# Reshaping a minibinder at its interface with CopZ

The target is the copper chaperone CopZ.

Target sequence: MKSIIQLQTLTCPSCMQKIEQGLSRQSGVTKVNVLFNASKVKVEFQPEIITPQEIQQVIETLGYVVEGIQLKELA

Starting binder sequence: SSRMAARRFKRLARRARRSGRLSRYEAMMIPLALNDIIVEARDLEAEPHSPEARELRREIRRLLRRLERLARRFPGGFSRELRELKRAA

Predicted starting complex, target first:
Amino acid sequence: MKSIIQLQTLTCPSCMQKIEQGLSRQSGVTKVNVLFNASKVKVEFQPEIITPQEIQQVIETLGYVVEGIQLKELA
Amino acid sequence: SSRMAARRFKRLARRARRSGRLSRYEAMMIPLALNDIIVEARDLEAEPHSPEARELRREIRRLLRRLERLARRFPGGFSRELRELKRAA
């Protein structure tokens, strides 16, 4: 399953590594891509292991504001 | 969106060429702009013949020509970005 997470505008390039590393450590997260200029995070995950709400909580605990989430089934 | 990132790359590249210097900010921000585009290209690999994928590849070819000119002007920069855009083109 894929989550596309819109963040409040990112202003710090080091944010990419913090978000990527923080999400990659979570069980059930299989792929993480941070789009700095779009201020989006794309997360592939196993919904039986981790929920979109838990993914959002990890991002918020790292100190970033989540403005929206879009969910997609993987083909 | 990849359009925003493409606009930022073009602006930063033009600024560096006009000044003759690659600032620390440009050296940091140019790879970040290109990364957005590279990630979008990877996502579209699942739909390689879609109108969106074809349009992005055309844009990538244009951006690649600009990046190659920039890399010739400022040697030693952007090796990763060059490889990634060539793969996606």

All structures and effects on binding described here come from a predictive model, and none has been measured in a laboratory.

## Helix 2 and its neighbor on helix 1

In round 1, the A33D+D36Q+V39E variant shows greatly reduced predicted binding to CopZ. In the parent sequence, meaning the best design so far, binder Asp36 lies against target Leu35 and Asn37 and hydrogen bonds to the backbone of the target loop formed by Phe36, Asn37 and Ala38. Binder Val39 rests on target Asn33 and Leu35, while binder Ala33 only grazes target Asn37. The variant has no reliable docked position. Disturbing the loop bonds and placing a charge beside a leucine are both plausible causes, but this round cannot separate them.

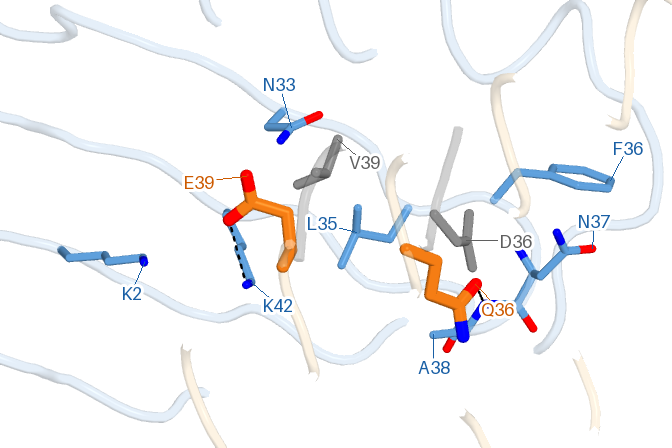
D36Q and V39E near target Lys2, Asn33, Leu35, Phe36, Asn37, Ala38 and Lys42, with old side chains in gray, new ones in orange and target residues in blue. Dashes in these pictures mark polar contacts in a single prediction; the text counts only contacts that most of the models share.

Round 2 tries R8Y+M29Y+D36W, which, set against the parent sequence, is predicted to be a far weaker binder. Before the change, binder Arg8 on helix 1 hydrogen bonds to target Asn37, and binder Met29 leans on target Phe36. Afterward the complex cannot be modelled with confidence. A bulky tryptophan seems a poor substitute for Asp36 against the loop backbone, although either tyrosine may add to the damage.

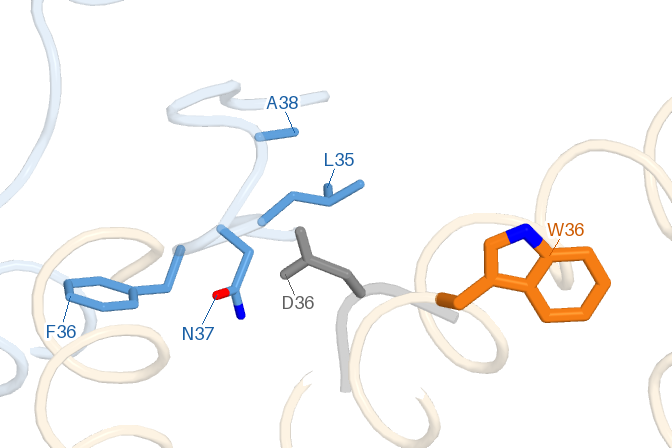
D36W, with the variant laid onto the earlier pose, beside target Leu35, Phe36, Asn37 and Ala38.

In the M28Y variant of round 3, the modelled interaction is severely weakened. Binder Met28 sits against Pro13 in a target helix, and with tyrosine there no dependable pose remains. Methionine can bend around a proline ring, whereas tyrosine may be too large and rigid for the space.

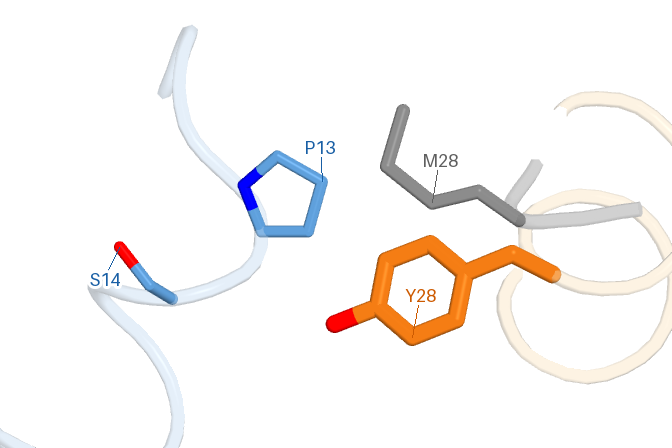
M28Y beside target Pro13 and Ser14.

Round 4 brings D36P, and all told, the variant is expected to bind much more weakly. No trustworthy arrangement replaces the bonds from binder Asp36 to the target loop. An aspartate carboxylate is well suited to accepting hydrogen bonds from backbone amides, which a proline side chain cannot do. Proline also tends to distort helices, so the loss may reflect shape as well as chemistry.

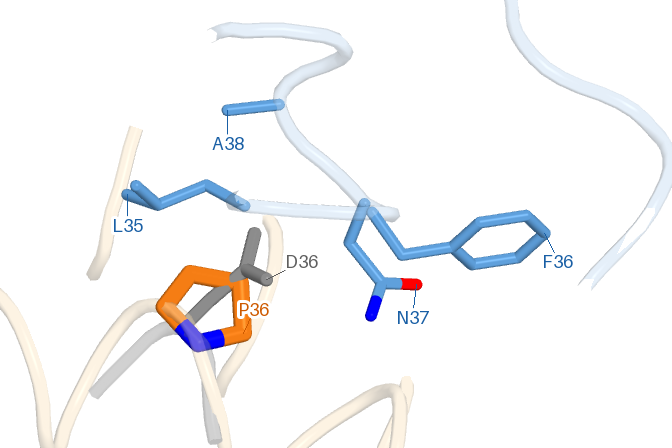
D36P, with the variant laid onto the earlier pose, beside target Leu35, Phe36, Asn37 and Ala38.

Provided R8K is present, as in round 5, the binder's predicted hold stays about the same. Binder Arg8 both touches target Asn37 and hydrogen bonds to it, and lysine keeps only the hydrogen bond. Either long, positive donor apparently serves here. The parent sequence retains arginine.

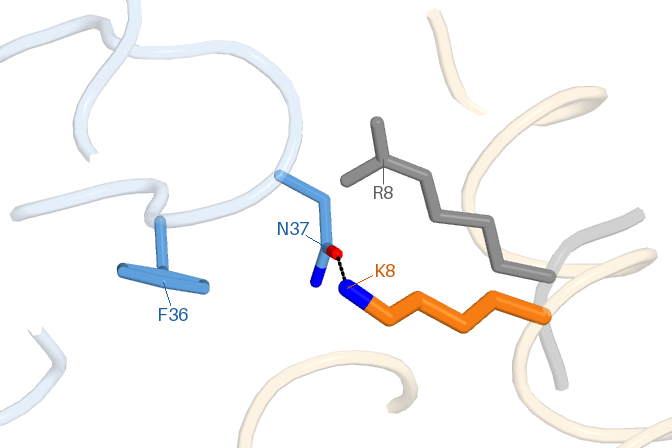
R8K beside target Phe36 and Asn37.

The D43Q variant in round 6 shows sharply reduced computed binding. Binder Asp43, toward the end of helix 2, forms salt bridges with Lys2 and Lys42 on the target's strands, and the variant has no credible docked position. Glutamine is polar but neutral, which suggests that this pair of lysines calls for a negative charge.

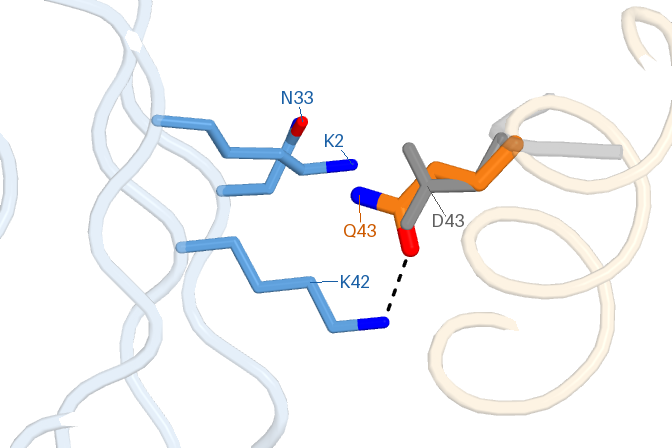
D43Q beside target Lys2, Asn33 and Lys42.

Set against the parent sequence, the M28L variant of round 7 is predicted to be a roughly equivalent binder. Leucine rests on target Pro13 as methionine does. Taken with the tyrosine result, this suggests that the site accepts a medium-sized, nonaromatic hydrophobic side chain. Met28 stays.

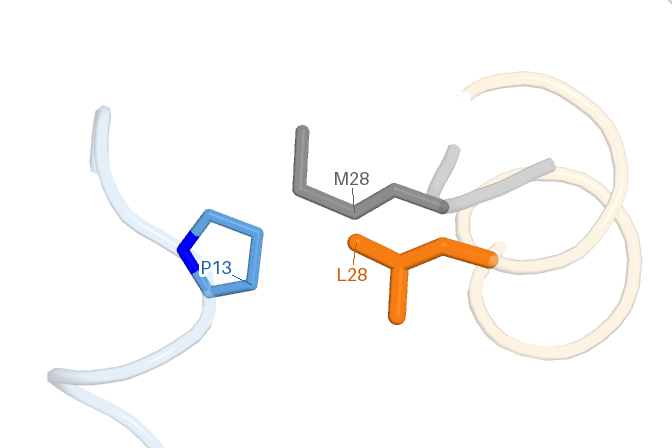
M28L beside target Pro13.

In round 8, with M29V, the modelled interaction is weakened. Binder Met29 lies against the ring of target Phe36, and the valine variant cannot be placed reliably. Valine is shorter and branches close to the backbone, so it may fit that ring less well while also being less favorable in a helix.

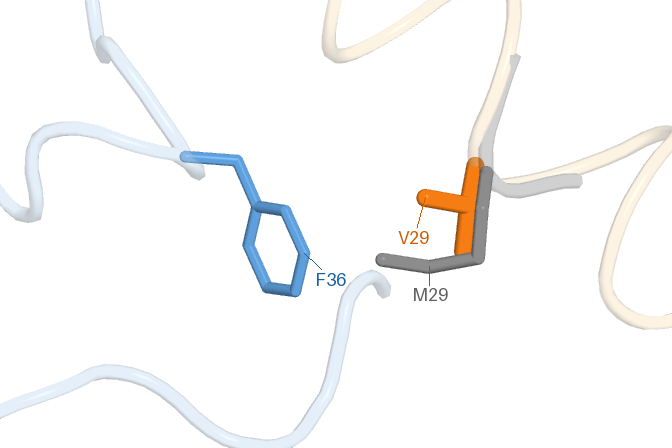
M29V beside target Phe36.

Round 9 combines R8Q+D36L+E40V, and overall the variant is expected to bind far more weakly. Binder Glu40 normally lies along target Leu35 and forms a salt bridge with target Lys42, while binder Arg8 and Asp36 engage the loop around target Asn37. With all three replaced, no convincing complex emerges. Leucine and valine cannot reproduce the polar bonds of the two acids, a likely cause, though each replacement's share is unknown.

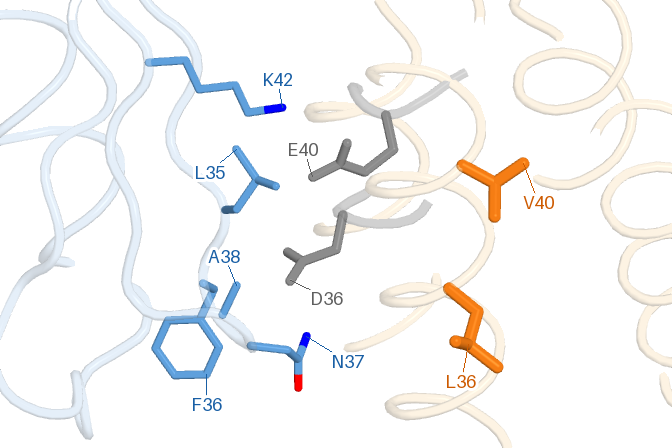
D36L and E40V, with the variant laid onto the earlier pose, beside target Leu35, Phe36, Asn37, Ala38 and Lys42.

With M29I present in round 10, the binder's hold is predicted to loosen. Isoleucine still meets target Phe36, so the contacts alone do not explain the loss. Isoleucine and valine both branch at the beta carbon, and their shared decline hints that binder position 29 prefers a flexible, unbranched chain.

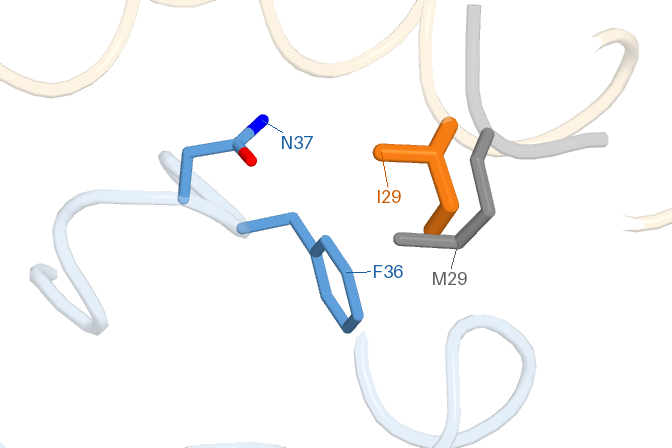
M29I beside target Phe36 and Asn37.

In round 11, the A33S variant shows reduced predicted binding. Binder Ala33 scarcely reaches target Asn37, whereas serine hydrogen bonds to it. An added hydrogen bond need not be a gain: the hydroxyl must give up its bonds to water, and serine supports a helix less well than alanine. Either cost could outweigh the new contact.

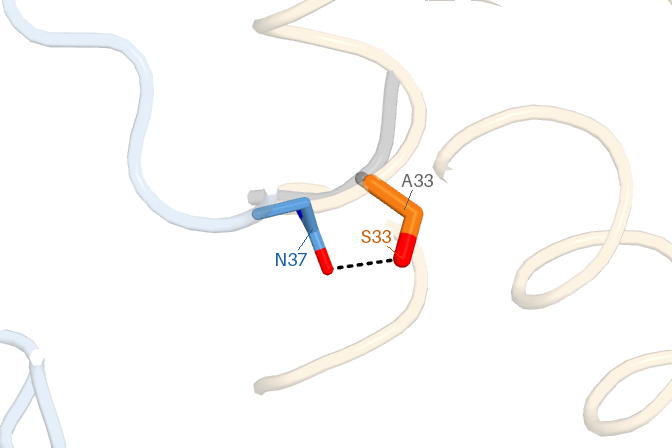
A33S beside target Asn37.

The V39I variant of round 12, compared with the parent sequence, is computed to be a stronger binder. Like valine, binder Ile39 sits on Asn33 and Leu35 of a target strand. The partners are the same, so the extra carbon probably fills the space between them more completely. V39I is carried forward into the parent sequence.

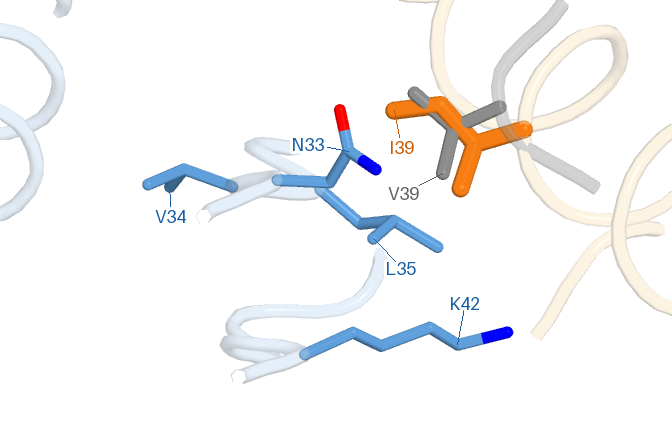
V39I beside target Asn33, Val34, Leu35 and Lys42.

## The rim and the supporting helices

In round 13, with A13V+P31T+E52S, the predicted interaction is strengthened. Binder positions 13 on helix 1 and 31 on helix 2 make no lasting target contact before or after. On helix 3, binder Ser52 gains a hydrogen bond to target Lys72, where Glu52 had no steady partner.

Elsewhere, binder Glu40 gains a salt bridge with target Lys40, and binder Glu47 gains one with target Lys72. Binder Arg42 comes close to the like charge of target Lys31, and target Asn37 loses its hydrogen bonds to binder Arg8 and the backbone of binder Leu32. Removing a proline may let helix 2 settle differently, but no single replacement can be credited. All three join the parent sequence.

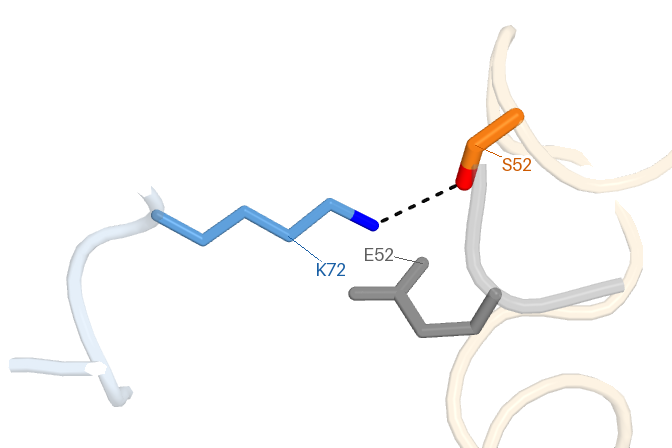
E52S beside target Lys72, with the old binder laid onto the new pose.

Round 14 tests L12W+R17G+T31S, and on balance the variant is expected to bind more weakly. None of these binder positions, two on helix 1 and one on helix 2, keeps contact with CopZ in either form. Even so, target Lys40 trades its salt bridge with binder Glu40 for one with binder Glu59. Target Asn37 regains its bond to the backbone of binder Leu32 but loses its packing against binder Arg66. The effect is presumably passed through the binder's fold.

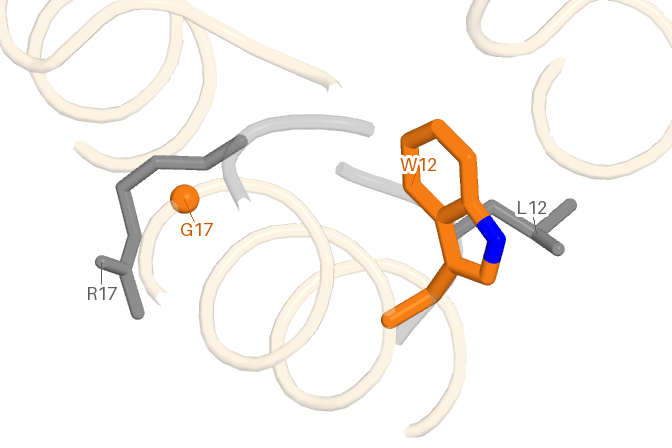
L12W and R17G, with no target residue close enough to be drawn.

Once G77L is present, in round 15, the modelled grip loosens. This binder loop position has no steady target contact as glycine or leucine, yet the pose shifts. Binder Arg8 and Leu32 recover their hydrogen bonds to target Asn37, and binder Arg42 parts from target Lys31, but the salt bridges from binder Glu40 and Glu47 to target Lys40 and Lys72, respectively, disappear. Glycine permits backbone angles that leucine resists, so it may help the loop position the helices.

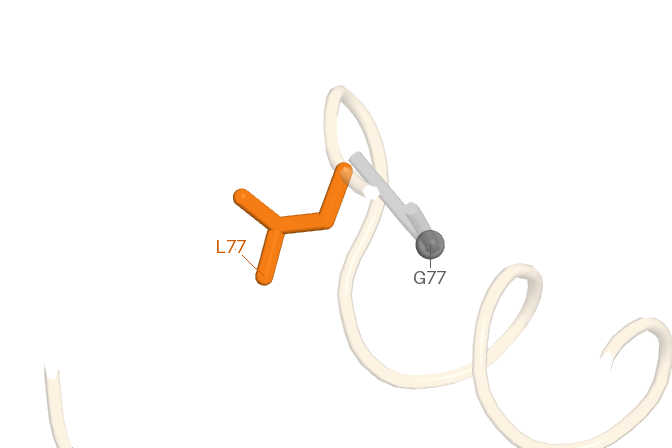
G77L, with the old binder laid onto the new pose and no target residue close enough to be drawn.

The E59D variant in round 16 shows essentially unchanged predicted binding. Binder Glu59 on helix 3 only brushes target Ala38 and Lys40, while aspartate forms a salt bridge with that lysine. A bridge at the rim may be worth little because water competes for both charges. Glu59 is kept.

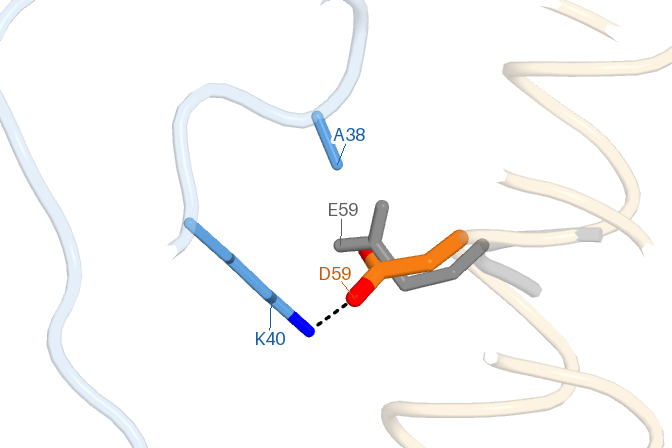
E59D beside target Ala38 and Lys40.

Round 17 takes R17G alone, and against the parent sequence this variant is predicted to be a far weaker binder. Neither residue at binder position 17 holds a target contact. Binder Arg8 and Leu32 regain hydrogen bonds to target Asn37, and binder Tyr25 meets target Pro13. However, target Asn37 loses its packing with binder Leu63 and its hydrogen bond with binder Arg66, and the bridge from binder Glu40 to target Lys40 breaks.

Glycine may destabilize helix 1 and so disturb how the other helices face CopZ. It could also account for the decline in round 14, though the contacts do not show why that loss is milder.

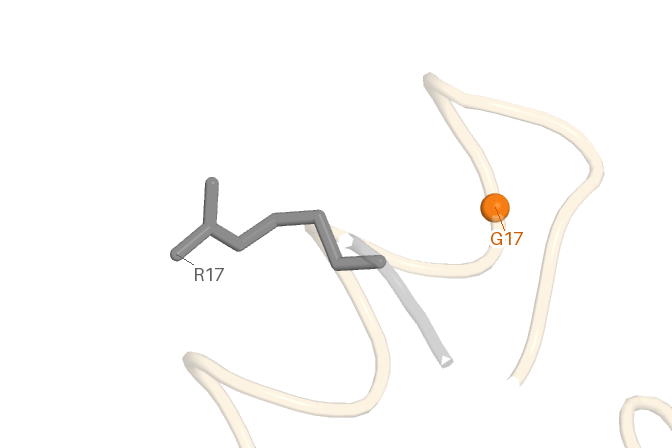
R17G, with the old binder laid onto the new pose and no target residue close enough to be drawn.

## The center of helix 2

In the I39Q variant of round 18, the computed interaction is weakened. Binder Ile39 by now touches target Asn33, Leu35 and Lys42. Glutamine keeps the packing only against Leu35 and makes a hydrogen bond involving backbone with target Lys42. Isoleucine thus outperforms both the smaller valine and the polar glutamine, which points to a need for nonpolar bulk.

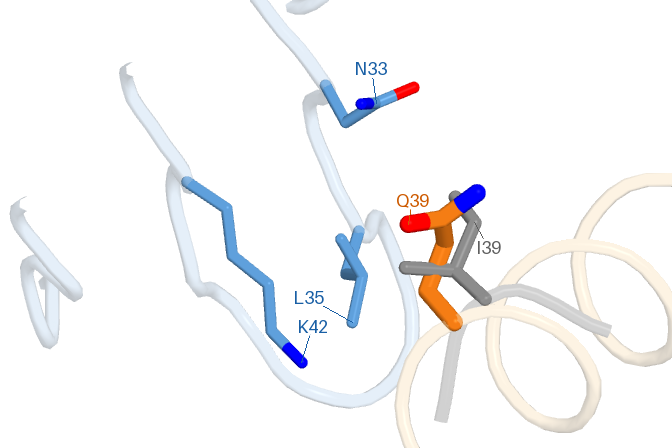
I39Q beside target Asn33, Leu35 and Lys42.

Round 19 introduces A33F, and all told, the variant is predicted to bind more strongly. Where binder Ala33 hardly reaches target Asn37, phenylalanine lies against it. Binder Glu59 also gains a salt bridge with target Lys40, and binder Arg66 moves its hydrogen bond to the backbone of target Asn37. Given the earlier decline with serine, albeit in a different parent sequence, covering this asparagine appears more useful than offering it a small polar partner. A33F is carried forward.

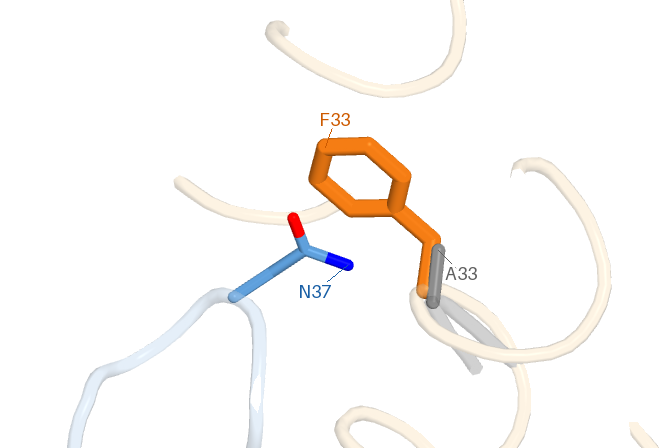
A33F beside target Asn37.

## The interface as a whole

The best design overall carries A13V+P31T+A33F+V39I+E52S. It is predicted to bind far better than the starting sequence, and its interface is modelled with confidence.

Final binder sequence: SSRMAARRFKRLVRRARRSGRLSRYEAMMITLFLNDIIIEARDLEAEPHSPSARELRREIRRLLRRLERLARRFPGGFSRELRELKRAA

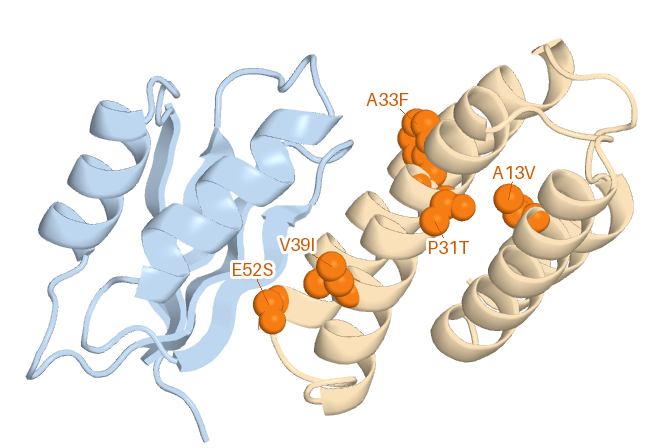
The whole final complex, with the target in pale blue, the binder in pale orange and the side chains that differ from the start as orange spheres.

The predictions favor a binder whose second helix presents both acidic and nonpolar side chains to CopZ. Among the acids, binder Asp36 bonds to the backbone of target Phe36, Asn37 and Ala38, and binder Asp43 pairs with target Lys2 and Lys42. Binder Glu40 reaches target Lys40 and Lys42, and every variant that loses the Lys40 bridge fares worse, although that does not prove cause. Binder Glu47 and Glu59 add salt bridges at the rim.

For packing, the models favor methionine or leucine at binder position 28 against target Pro13, phenylalanine at 33 against target Asn37, and isoleucine at 39 against target Asn33 and Leu35. Binder Leu32 covers target Pro13, Met16 and Phe36, and binder Leu63 and Arg66 meet target Asn37, though none of these three is tested by replacement. Methionine is preferred at binder position 29, even though it is not among the final contacts.

In the binder, the predictions argue against replacing Asp36, neutralizing Asp43, or placing tyrosine at 28, beta-branched residues at 29, serine at 33 or glutamine at 39. Away from the interface, they favor keeping Arg17 in helix 1 and Gly77 in its loop, probably because these help hold the binding surface in shape.